A methionine on one of the target's helices lies at the middle of this binding site, with a leucine to one side and a proline and a phenylalanine to the other. The target is an HPr domain-containing protein from Bacillota, and the binder is an 87-residue helical miniprotein. All structures here are modeled, and the effects on binding are computed estimates that no experiment has tested.

Target sequence: MRERKIKMTPAEVQNFVNEASKCDFDIDISYNHYIVDAKSILGVMGLDFRSILTLQYAGHNDEFERYVSRLAIA

Starting binder: STPKQRRDAKQLALVKQILKQLVAAANKAMADPEALKSAEVRRLLKKMIKDIKELQQAVKNGEPIKEPIRLLKKTFKVIAKVFDLVF

Here is the predicted structure of the unmutated complex.
């Protein structure tokens, strides 16, 4: 299980969901008590964009890793 | 209920949740005197409020779920611009 800390702005939402949707494994975003399907545009639109978000997934996709690295804070 | 009806109800609940967040964001931006100095921000806030009202009406009218989702995406694009200028 991989865990990545990211920040995202509303402008990045569509591209993030597109990249997550290309992965053949589930990707979760969490903050506080909430867990959101990273492949759900409605779910991701409802995030608190000022919060540090935690991505969790068990698979690997090189393109997704490169994209996520641009959003990563660590 | 049918599987489609259950799916539409879950999507509508998410739309309503996000709508509450958009209203809260609009109220926060309108309460920020530094943000309100910008004519572009004021213009975008007027557009955002108009878009939010259209969305609220579509939800109240019980329109097929595709229309509230379309309006939500439209409103969200305006919010993204406000976020870039305010936050």
């Amino acid at each position: 299980m991989r865990e990545r800390k990211i920040k995202m702005t509303p402008a990045e939402v569509q591209n993030f969901v597109n990249e997550a949707s290309k992965c053949d494994f589930d990707i979760d975003i969490s903050y506080n008590h909430y867990i959101v399907d990273a492949k759900s545009i409605l779910g991701v639109m409802g995030l608190d964009f000022r919060s540090i978000l935690t991505l969790q997934y068990a698979g690997h996709n090189d393109e997704f890793e490169r994209y996520v690295s641009r959003l990563a804070i660590a | 209920s049918t599987p489609k009806q259950r799916r539409d109800a879950k999507q509508l609940a998410l739309v309503k949740q996000i709508l509450k967040q958009l209203v809260a964001a609009a109220n926060k931006a309108m309460a920020d005197p530094e943000a309100l100095k910008s004519a572009e921000v004021r213009r975008l806030l007027k557009k955002m409020i108009k878009d939010i009202k259209e969305l609220q009406q579509a939800v109240k009218n019980g329109e097929p779920i595709k229309e509230p989702i379309r309006l939500l995406k439209k409103t969200f694009k305006v919010i993204a611009k406000v976020f870039d200028l305010v936050f």

At the start, binder helix 1 gathers Q11, L14, V15 and I18 around target L42, while its Q21 hydrogen-bonds to the backbone of target G46. Binder helix 4 runs from target L42 past M45 to P10 and F49, presenting I69, L72, F76, A80 and F83. Mutations are always in the binder, and each round is compared with the baseline, the best design so far.

## Round 1: V15->Y + F87->Y

V15->Y + F87->Y is inferior by the score. In the baseline, V15 rests against target L42 and the terminal F87 grazes target R50. The variant cannot be placed on the target with confidence. A tyrosine may be too bulky for position 15, but the two mutations are not tested separately.

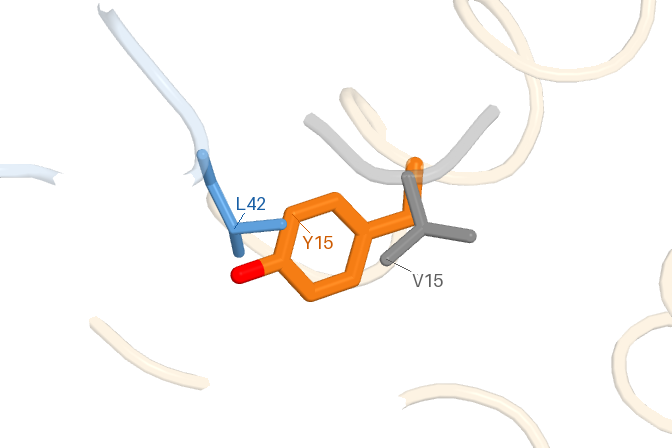
V15->Y is laid onto the baseline pose beside target L42, with the old side chain gray, the new one orange and the target blue. Throughout, dashed lines are the polar contacts of just the one model drawn; the text counts only contacts that most of the models share.

## Round 2: L14->H + A80->T

L14->H + A80->T is also inferior by the score. L14 in helix 1 ordinarily meets target L42, and A80 in helix 4 fits against target P10 and A11. Both mutations bring polar atoms to nonpolar contacts, a plausible cost, although no reliable model of the complex emerges to show which matters.

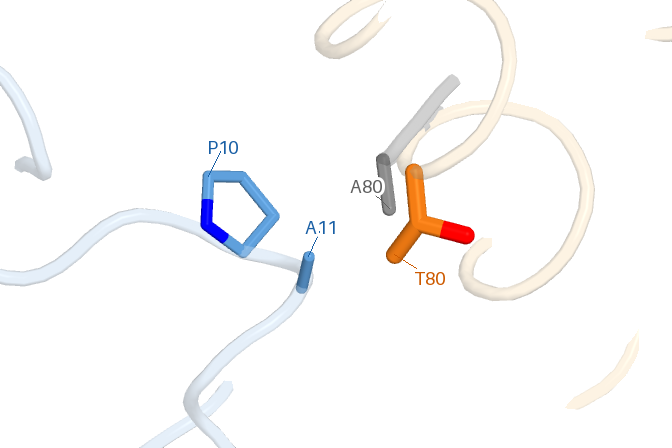
A80->T is shown with target P10 and A11.

## Round 3: F76->R

By the score, F76->R is inferior to the baseline. The phenylalanine reaches from helix 4 into a hydrophobic patch formed by target P10, V13, M45 and F49. With arginine the binding mode becomes uncertain, probably because this patch offers nothing to compensate a buried charge.

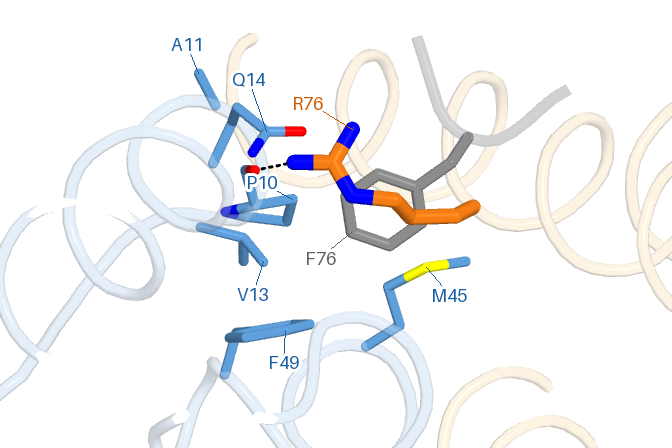
F76->R is shown among target P10, A11, V13, Q14, M45 and F49.

## Round 4: F76->I

F76->I proves inferior by the score as well. Isoleucine keeps the position nonpolar, yet it too yields no dependable pose. Hydrophobicity alone therefore seems insufficient: a shorter, branched side chain probably cannot span the patch between target P10 and M45 as a flat ring does.

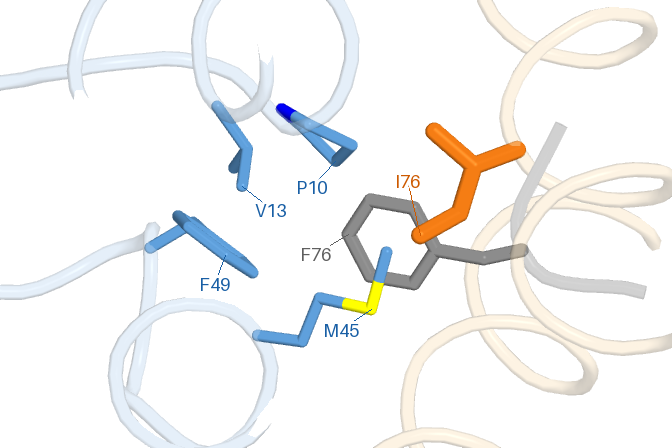
F76->I is shown with target P10, V13, M45 and F49.

## Round 5: K73->F

K73->F is superior by the score and enters the baseline. The lysine in helix 4 only brushes target I41 and M45, whereas phenylalanine packs against both, presumably burying more of their nonpolar surface. The contacts of helix 1 shift too, as I18 gains target M45 and V15 leaves target L42.

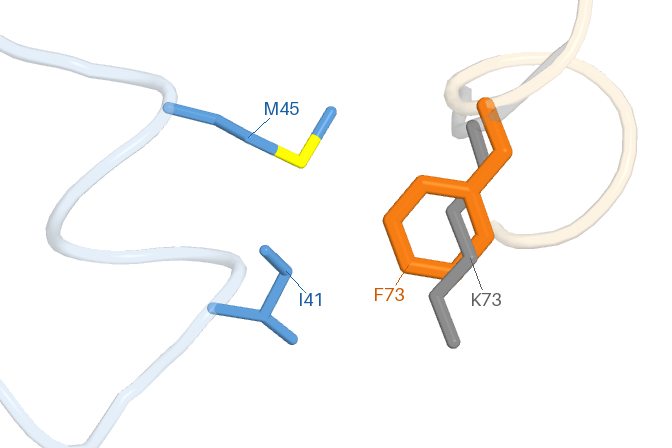
K73->F is shown beside target I41 and M45.

## Round 6: I79->Y

I79->Y is far superior by the score and is carried forward. Isoleucine at this helix 4 position makes no consistent contact with the target, but tyrosine lies against target P10 and F49. The longer aromatic side chain appears to close a gap, extending the cover that binder F76 and F83 give these same residues.

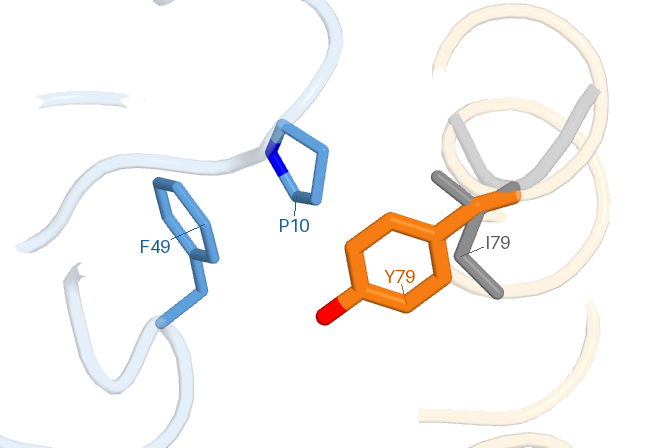
I79->Y is shown with target P10 and F49.

## Round 7: F83->S + F87->Y

The pair F83->S + F87->Y is inferior by the score. In the current baseline, F83 covers target T9, P10, F49 and R50, of which serine retains only P10. Binder Y79 also loses target F49, and Y87 has no stable contact where F87 grazed target R50. Removal of the ring at 83 is the likelier cause, although it is not isolated.

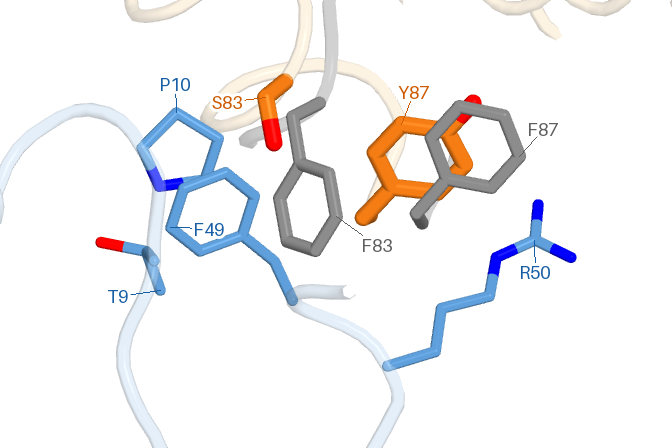
F83->S + F87->Y is shown with target T9, P10, F49 and R50.

## Round 8: L14->F + F83->A

L14->F + F83->A likewise comes out inferior by the score. F14 keeps target L42 and adds G43, but A83 reaches only target P10, and Y79 again parts from target F49. The resemblance to round 7 suggests that a small residue at 83 leaves this end of the site poorly covered, though a cost from F14 cannot be excluded.

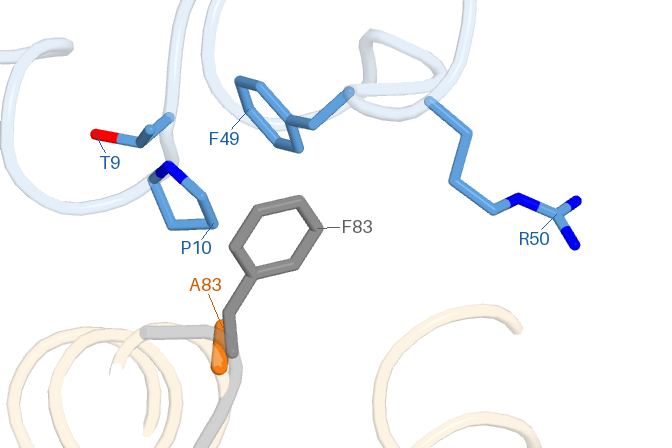
F83->A is shown with target T9, P10, F49 and R50.

## Round 9: L72->A + D84->P

L72->A + D84->P is superior by the score, and both mutations join the baseline. In helix 4, alanine gives up most of the leucine's contact with target M45, and proline loses the aspartate's faint touch on target T9 and A11. In helix 1, Q17 replaces Q21 in packing against target G46 and hydrogen-bonding to its backbone, and also meets target Y34. The local losses do not explain the gain. The binder may settle differently on the target, but neither mutation can be credited alone.

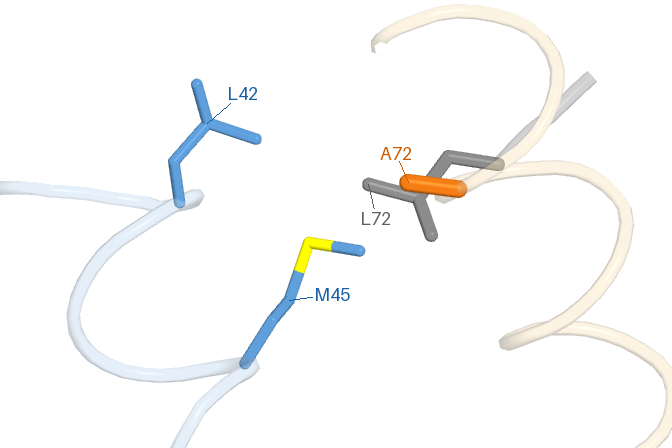
L72->A is shown near target L42 and M45.

## Round 10: F76->Y + F87->R

F76->Y + F87->R is about level with the baseline by the score and is not kept. Y76 holds target P10, M45 and F49 but loses V13, while R87 only skims target R50, against which F87 now packs. Elsewhere, the backbones of binder F83 and V86 hydrogen-bond to target R50, K28 is no longer near that charge, and Q21 regains target G46. Another aromatic ring seems acceptable at 76, although gains and losses may be cancelling.

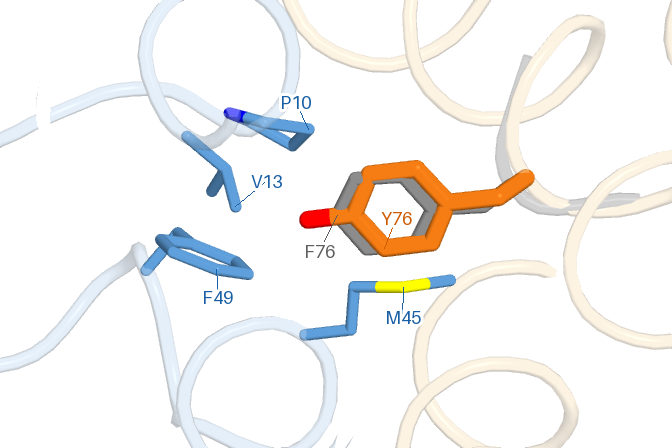
F76->Y is shown with target P10, V13, M45 and F49.

## Round 11: K28->T

K28->T leaves the score essentially unchanged, so the baseline stands. The lysine in helix 1 places a positive charge near target R50, and threonine replaces that pairing with a hydrogen bond. The exchange looks favorable, but at the rim of the interface water may both screen the repulsion and compete for the bond.

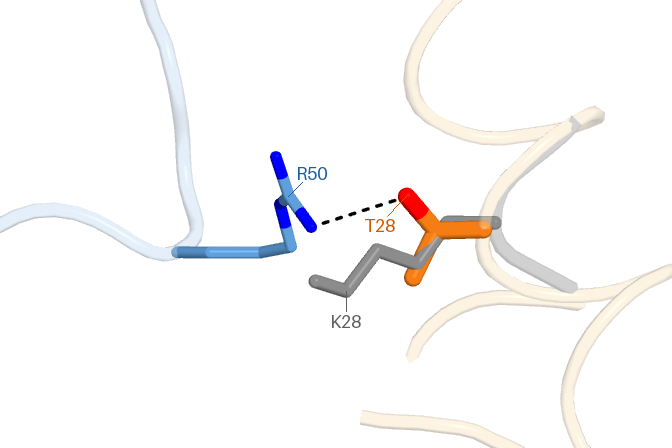
K28->T is shown beside target R50.

## Round 12: L14->M

L14->M is comparable to the baseline by the score and is not adopted. Methionine lies against target L42 just as leucine does, which suggests that a flexible nonpolar side chain of similar size serves equally well.

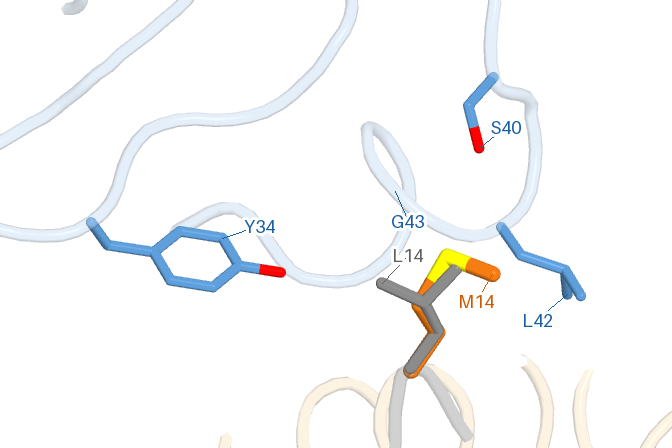
L14->M is shown with target Y34, S40, L42 and G43.

## Round 13: L14->V

With L14->V the score again stays about the same, and leucine remains. The smaller valine still reaches target L42, although binder Q11 no longer does. This part of helix 1 appears to tolerate some variation in nonpolar shape.

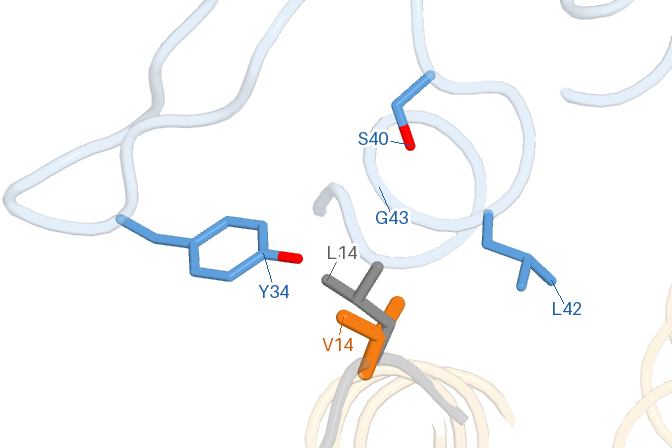
L14->V is shown with target Y34, S40, L42 and G43.

## Round 14: Y79->I

The reversion Y79->I is far inferior by the score. Without the ring that lies against target P10 and F49, the complex can no longer be modeled with confidence. The result mirrors round 6 and supports the importance of that packing in a binder that now also carries A72 and P84.

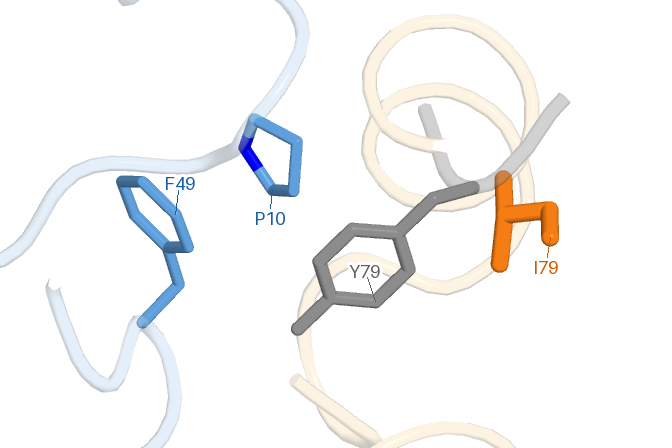
Y79->I is laid onto the baseline pose beside target P10 and F49.

## Round 15: I18->A + Y79->F

I18->A + Y79->F is on a par with the baseline by the score and is set aside. F79 preserves the contacts with target P10 and F49, so the tyrosine hydroxyl seems dispensable. In helix 1, A18 keeps target M45 but loses L42, which binder F73 also leaves. Meanwhile L14, V15 and Q21 gain target G43, L42 and G46, respectively.

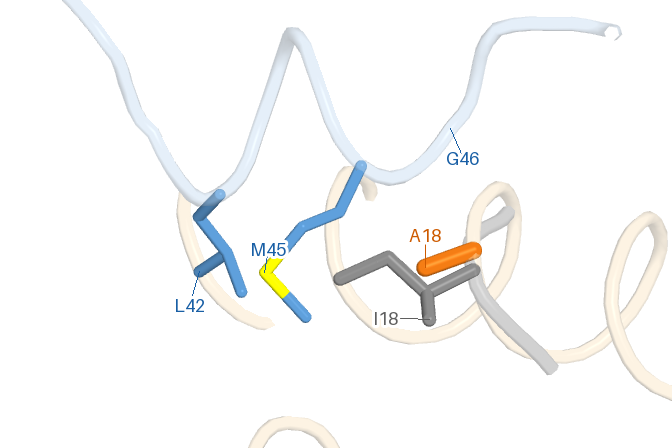
I18->A from the double mutant is shown with target L42, M45 and G46.

## Round 16: I18->A

I18->A alone is also roughly equivalent by the score, leaving the baseline in place. The contact shifts of round 15 recur, suggesting that neighbors in helix 1 compensate for the smaller side chain. Y79 additionally loses target F49 without evident cost, so that loss alone probably does not explain rounds 7 and 8.

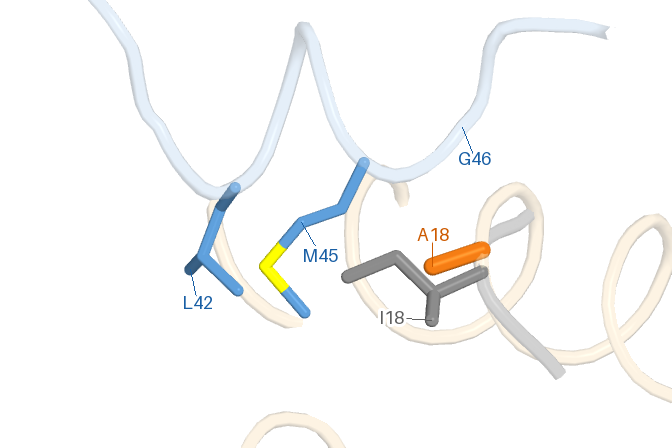
The single mutation I18->A is shown with target L42, M45 and G46.

## The resulting design

The best design is the baseline set in round 9. It carries L72->A + K73->F + I79->Y + D84->P, is far superior to the start by the score, and has a confidently predicted interface.

Final binder: STPKQRRDAKQLALVKQILKQLVAAANKAMADPEALKSAEVRRLLKKMIKDIKELQQAVKNGEPIKEPIRLAFKTFKVYAKVFPLVF

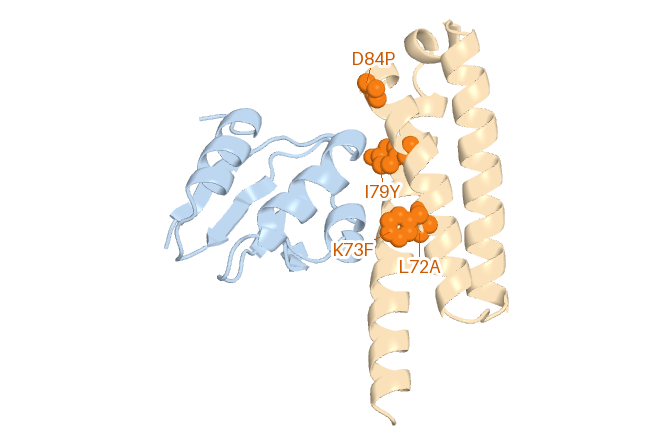
The final complex is shown with the target pale blue, the binder pale orange and the side chains that differ from the start as orange spheres.

For this target, the predictions favor an aromatic face on binder helix 4. F73 covers target I41, L42 and M45, and F76 occupies the patch of target P10, V13, M45 and F49. Tyrosine, or apparently phenylalanine, suits position 79 over target P10 and F49, while F83 extends the cover to target T9 and R50. A72 and P84 are favored as a pair.

Helix 1 is more permissive. It supplies a glutamine hydrogen bond to the backbone of target G46 and nonpolar packing around target L42 and M45, accepting leucine, methionine or valine at 14 and isoleucine or alanine at 18. Removing the like charge near target R50 brings no clear predicted benefit. The predictions argue against arginine at 76 and isoleucine at 76 or 79. On the weaker evidence of paired mutations, they also disfavor small residues at 83, tyrosine at 15, and polar side chains at 14 or 80.